The target, a C-type lectin domain-containing protein from Anas platyrhynchos: KERKKERKKERKKERKKERKKERKKERKKERKRSKLEYEHWRELKCCPEGWRPFQESCYYFSDDQMPWDKSQQNCSRMGSQLVVINTKAEQDFLYKEIGRQMKYKQHNINIYIGLRAQEVGQWHWADQTPYNVTAAFWRRGEPSDDPNELCVVISYQKDVFRNWNDVPCRIPSYRICENAAETL

The starting design, a 72-residue minibinder: MKFYIPLASPEQTSGDPDPVPREEARAAVRRFAAKVADDLESLEITETDASIRAEFRLRSGRTFVFETPFAQ

Folding the sequences together gives this model.
Amino acid sequence: KERKKERKKERKKERKKERKKERKKERKKERKRSKLEYEHWRELKCCPEGWRPFQESCYYFSDDQMPWDKSQQNCSRMGSQLVVINTKAEQDFLYKEIGRQMKYKQHNINIYIGLRAQEVGQWHWADQTPYNVTAAFWRRGEPSDDPNELCVVISYQKDVFRNWNDVPCRIPSYRICENAAETL
Amino acid sequence: MKFYIPLASPEQTSGDPDPVPREEARAAVRRFAAKVADDLESLEITETDASIRAEFRLRSGRTFVFETPFAQ
Repeated sequence: KERKKERKKERKKERKKERKKERKKERKKERKRSKLEYEHWRELKCCPEGWRPFQESCYYFSDDQMPWDKSQQNCSRMGSQLVVINTKAEQDFLYKEIGRQMKYKQHNINIYIGLRAQEVGQWHWADQTPYNVTAAFWRRGEPSDDPNELCVVISYQKDVFRNWNDVPCRIPSYRICENAAETL
Repeated sequence: MKFYIPLASPEQTSGDPDPVPREEARAAVRRFAAKVADDLESLEITETDASIRAEFRLRSGRTFVFETPFAQ
């Protein structure tokens, strides 16, 4: 009778211990799950109407043409700048997007980007990002050594991915403006 | 204004809205709704098996649109 009563007490005590351990494990699992969900949700980004989003930026594809200096000024008036192309992914996005634009369905479309030189071979980006030749997408045989061709366009042609060309800064061309997307 | 969730994969280079897991897309709508709750005039949500669209109209007159396809 007494031995049986002591064993029953010990079983009840062990069941309480197991329940407490299970509750502690469950709370730890819940905290870990909540932390992972918080860290997984990406920040929201926002672009104005008519601008195309890509990664952390918004891009505007103009309907009109103007010289490089007026193009940069026009972008600046919108709080932006002529596009700076830093990566292959960005070049690929721009290549695809230009090909989709209805206003660019004509042949031999030129579109200013934010790359310019003060002297032949001294390329610099509008946002002062260092020029990196290994991250450049010049057309084969470009840039030229022509001292009159100090501004850069995307010279768009279907199926030609490497499409940068140096041109005189006074020629009228379309433009692509870029701005950082707003974080919400 | 249009808001979006930036690409998780650097390999995708489309300008179209990126496919987003269903629960992440819904969380984005909830997070923005909470952010603008004091100024929200109306919110219209249309969800299908393939996508979600949410249009927020604020008392200020500003409109924000979120539209994304769901990831498989």

The site centred on a target strand, L44 to P48, flanked by W41, R42, P53, A181 and L184. The binder's first strand paired with it, its first helix lay against target W41, L44 and L184, and a loop reached the target helix bearing D92, K96 and R100. All structures and outcomes here were predicted by computer rather than measured.

Trial 1 combined F3D, L7E and T13I, and was predicted to reduce binding relative to the baseline, the best design so far. Binder F3 had rested on target L44, C46 and L184, a nonpolar patch where aspartate found no steady contact. Binder I13 lost threonine's hydrogen bonds to target D92 and K96, while position 7 only grazed the target either way. The pose also changed, and no single mutation could be blamed.

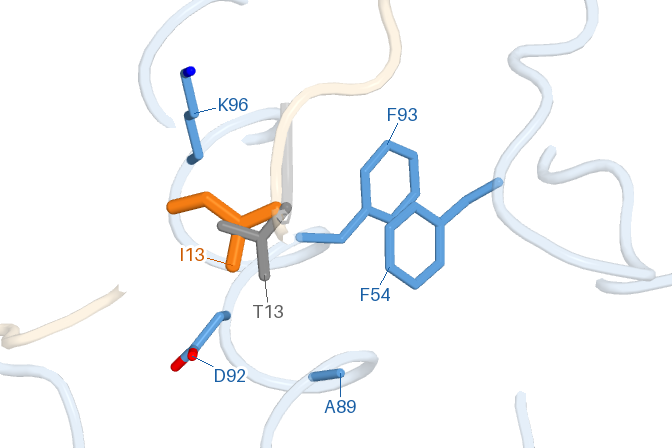
T13I near target D92 and K96, with the old side chain gray, the new one orange and target residues blue. These views use one predicted model apiece and draw its polar contacts as dashes; a bond that most other predictions lack is treated as absent in the text.

Trial 2 paired R31M with F32H, and the expected effect on affinity was detrimental. Binder R31 had touched target W41 and hydrogen-bonded to the R42 backbone, while binder F32 lay against target L184. The variant could not be placed reliably, but methionine cannot donate that bond, and histidine is a more polar partner for leucine.

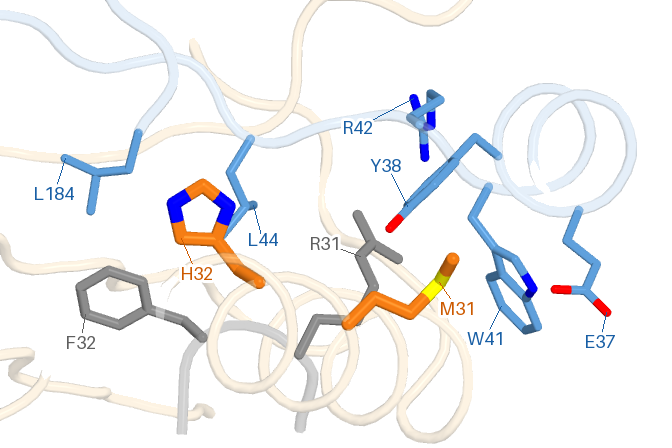
R31M and F32H near target W41, R42, L44 and L184.

In trial 3, E24K weakened computed binding. Binder E24, in the first helix, had leaned on target W41 and formed a salt bridge with target R42. No dependable pose emerged, plausibly because the mutation set one positive charge against another.

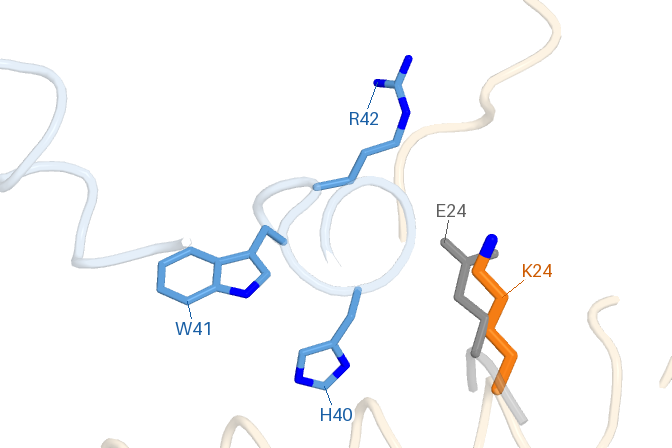
E24K beside target H40, W41 and R42.

In trial 4, I5V rendered the modelled binder far less sticky toward the target. Binder I5 had nestled against target R42 and L44, and the variant's placement was uncertain. Valine is just one carbon smaller, which suggested that this strand position needed a close fit.

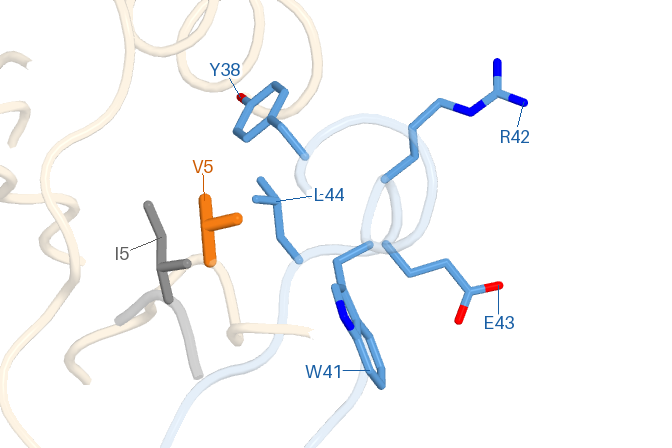
I5V near target W41, R42, E43 and L44.

Trial 5 brought K2R, Y4R and I5M, and predicted affinity was greatly diminished. Binder K2 and Y4 had paired through their backbones with target C47 and K45. The tyrosine also lay among target K45, C46, C47, P53 and A181, a largely nonpolar pocket that probably suited arginine poorly. With position 5 also altered and no trustworthy pose, the causes could not be separated.

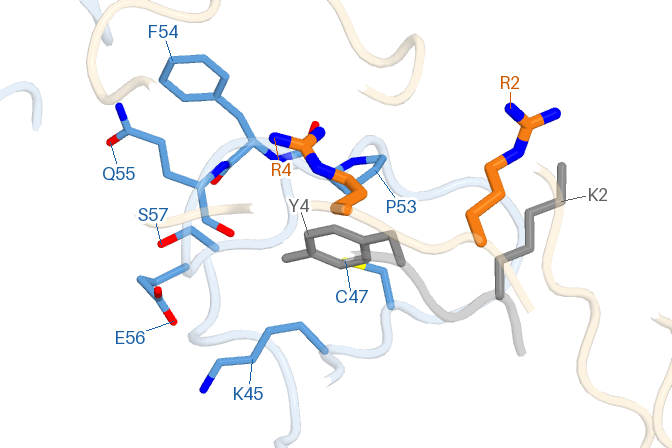
Y4R and K2R laid onto the earlier design's pose, near target K45, C47 and P53.

When Y4K and T13D were applied in trial 6, binding was expected to weaken sharply. The complex was left unresolved. Lysine removed the ring from the pocket beside target P53, and aspartate put a negative charge where binder T13 had hydrogen-bonded to the target's acidic D92. Either could have hurt.

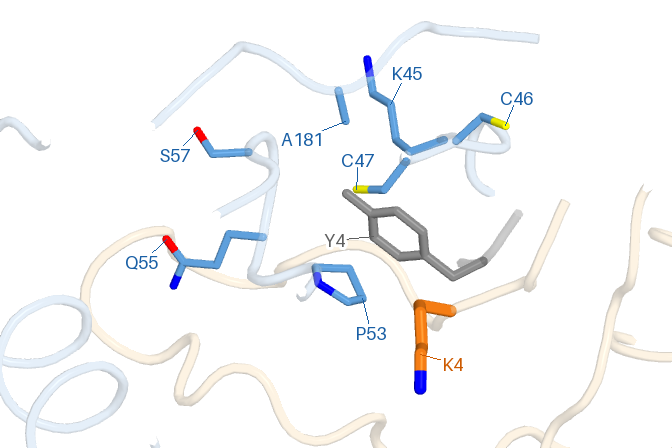
Y4K laid onto the earlier design's pose, near target K45, C47, P53 and A181.

Trial 7's S14G variant reduced predicted binding relative to the baseline. Binder S14 had only brushed target F54, F93 and R100, and the variant had no settled pose, so contacts did not explain the loss. Glycine may have made the loop too flexible.

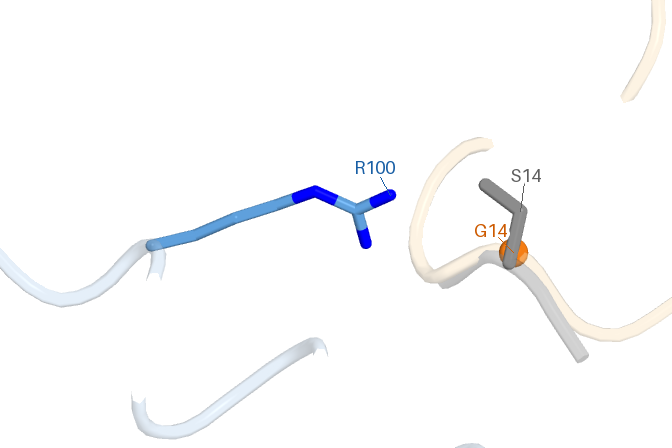
S14G near target R100.

Trial 8 combined K2A, F3K and F32L, with a strongly detrimental effect on computed affinity. Both binder phenylalanines had touched target L184, and F3 had also covered target L44 and C46. No reliable complex was obtained. As in trial 1, a charge at position 3 seemed a poor match for that patch, though neither trial isolated it.

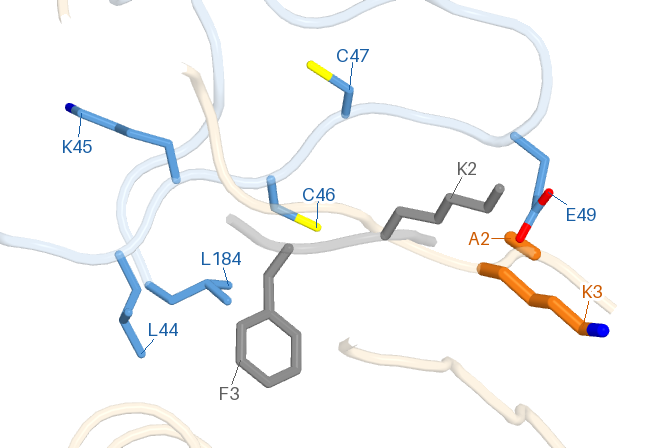
F3K and K2A laid onto the earlier design's pose, near target L44, C46, E49 and L184.

In trial 9, S9D strengthened predicted binding and joined the baseline. Neither residue at this loop position held a steady contact with the target. Elsewhere, binder R31 gained packing against target L44. The benefit may have come through loop shape or longer-range electrostatics, but the contacts did not establish how.

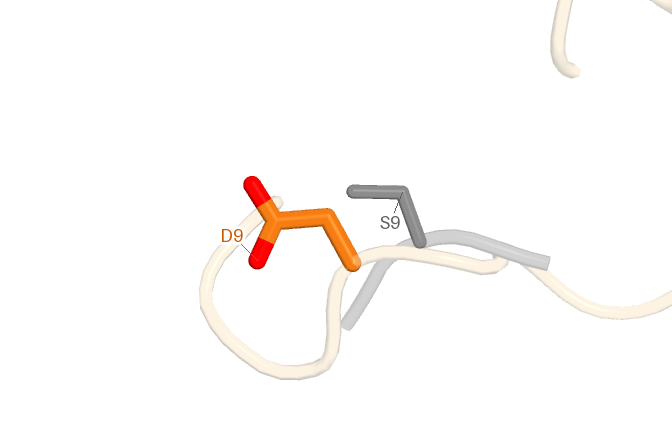
S9D, with no target residue close enough to be drawn.

Trial 10 introduced Y4R and G15D, leaving expected affinity far below the baseline. Arginine again replaced the ring in the pocket beside target P53. Binder G15 had made a backbone hydrogen bond to target R52, and adding a side chain may have strained the loop. Without a credible pose, both explanations remained tentative.

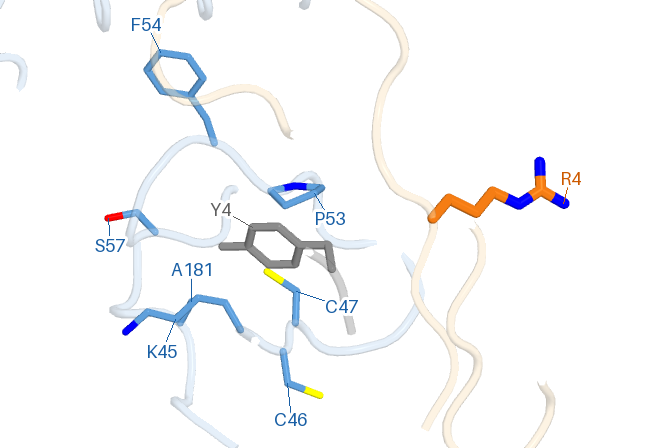
Y4R laid onto the earlier design's pose, near target C46, C47, P53 and A181.

When trial 11 applied T13N and S14T, binding was predicted to strengthen, and both were carried forward. In the baseline, binder T13 had touched target F54, A89, D92 and F93 and hydrogen-bonded to D92 and K96. Binder N13 kept the F54 contact and bonded to target K96 through its backbone, while binder T14 only skimmed that lysine. Binder G15 and D16 lost their bonds to target R52, but binder P6, L7 and P10 gained contacts with target Q55. The pair seemed to act by reseating the loop.

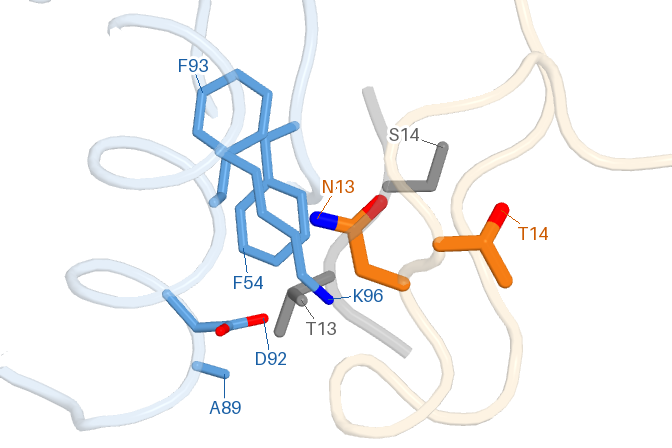
T13N and S14T near target F54, D92, F93 and K96.

Trial 12's variant, with Y4Q, P6F and A71E, improved modelled binding and became the baseline. The binder's strand slid along the target by two residues. Binder F6 took over Y4's backbone pairing with target K45 and its pocket of K45, C46, C47, P53 and A181. Binder Q4 now paired with target C47 and hydrogen-bonded to the target's W51 backbone, while binder K2 paired with target E49. Binder M1 lost its contacts, and position 71 had no steady ones before or after.

Proline lacks a backbone NH, so replacing it may have extended the pairing while supplying a new ring for the pocket. That would explain why losing Y4 was tolerated here, although none of these mutations was tested alone.

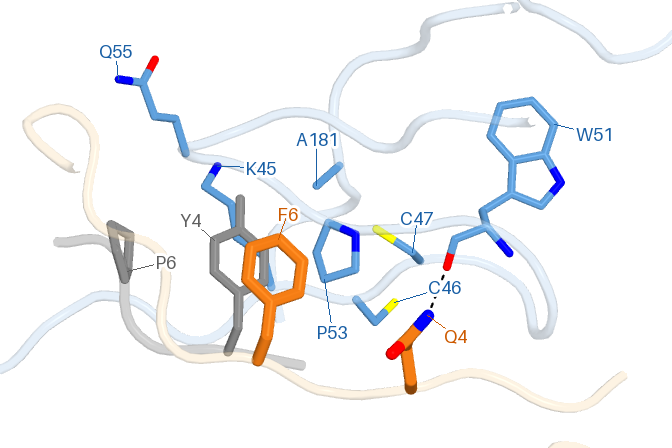
Y4Q and P6F, with the old binder laid onto the new pose, near target K45, C47, W51 and P53.

Trial 13 combined I5W, D9L and E24W, and the predicted effect on affinity was severely detrimental. In the shifted strand, binder I5 had sat against target L44 and L184, where tryptophan was probably too bulky. E24W removed the acidic partner of target R42, and D9L discarded the aspartate adopted earlier. The variant could not be positioned with confidence.

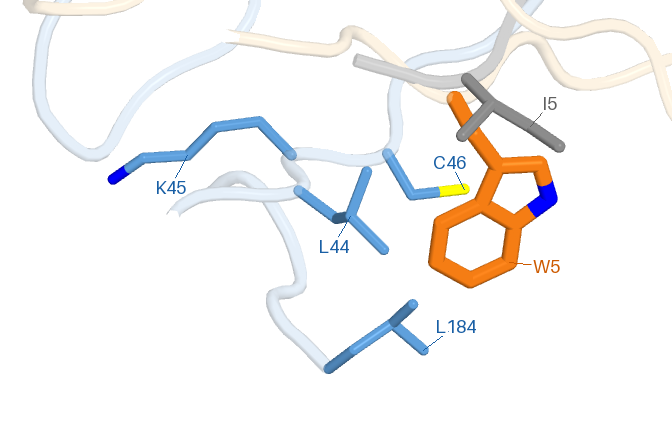
I5W near target L44, K45, C46 and L184.

In trial 14, V20Y and F64L greatly weakened computed binding. Binder F64, in the fourth strand, had rested on target C46, whereas leucine met target L184 instead. Binder Y20 made no steady contact where valine had grazed target R42. Binder F32 gained target L44, but binder E24 lost both its salt bridge and its hydrogen bond to target R42, so part of the cost may have been indirect.

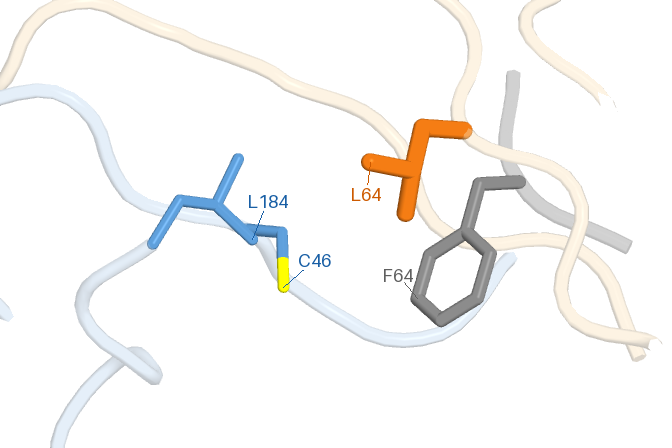
F64L beside target C46 and L184.

In trial 15, I5A and F6I left the binder far less sticky in the prediction. Binder A5 scarcely reached the target, giving up isoleucine's packing on target L44 and L184. Binder I6 kept the backbone pairing with target K45 but packed against only P53 in the pocket. Binder F3 and P10 also lost contacts, and gains by binder D16 and F66 apparently did not compensate. Strand pairing seemed to need well-fitting side chains too.

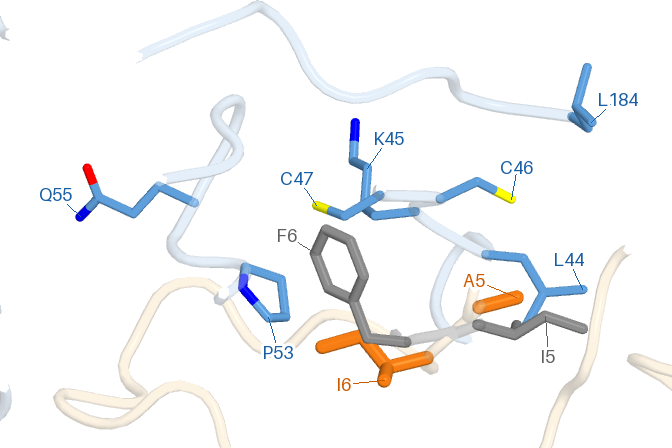
F6I and I5A near target L44, K45, P53 and L184.

The best design overall came from trial 12. It carried Y4Q, P6F, S9D, T13N, S14T and A71E, and was predicted to bind far better than the start.

Its sequence: MKFQIFLADPEQNTGDPDPVPREEARAAVRRFAAKVADDLESLEITETDASIRAEFRLRSGRTFVFETPFEQ

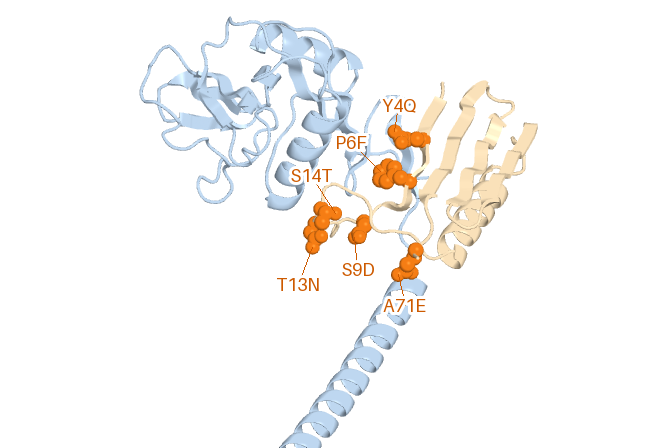
The whole final complex, with the target pale blue, the binder pale orange and side chains that differ from the start as orange spheres.

The predictions favored a binder strand whose positions 2, 4, 6 and 8 paired with the backbone of target E49, C47, K45 and E43. They favored an aromatic ring in the pocket by target P53 and A181, supplied here by F6, with binder F3 over target C46 to P48 and an isoleucine at position 5 against target L44. Around that strand, the preferred design kept an acidic E24 facing target R42, R31 bonding to that residue's backbone, and aromatic F32 and F64 on target L184 and C46. In the loop, the predictions favored D9 and the N13 and T14 pair.

They disfavored shrinking position 5, reversing the charge at 24 and placing glycine at 14. On the less direct evidence of combined mutations, they also disfavored a bulky residue at 5 and charged or smaller side chains in place of the interface rings, unless another ring took over the vacated spot.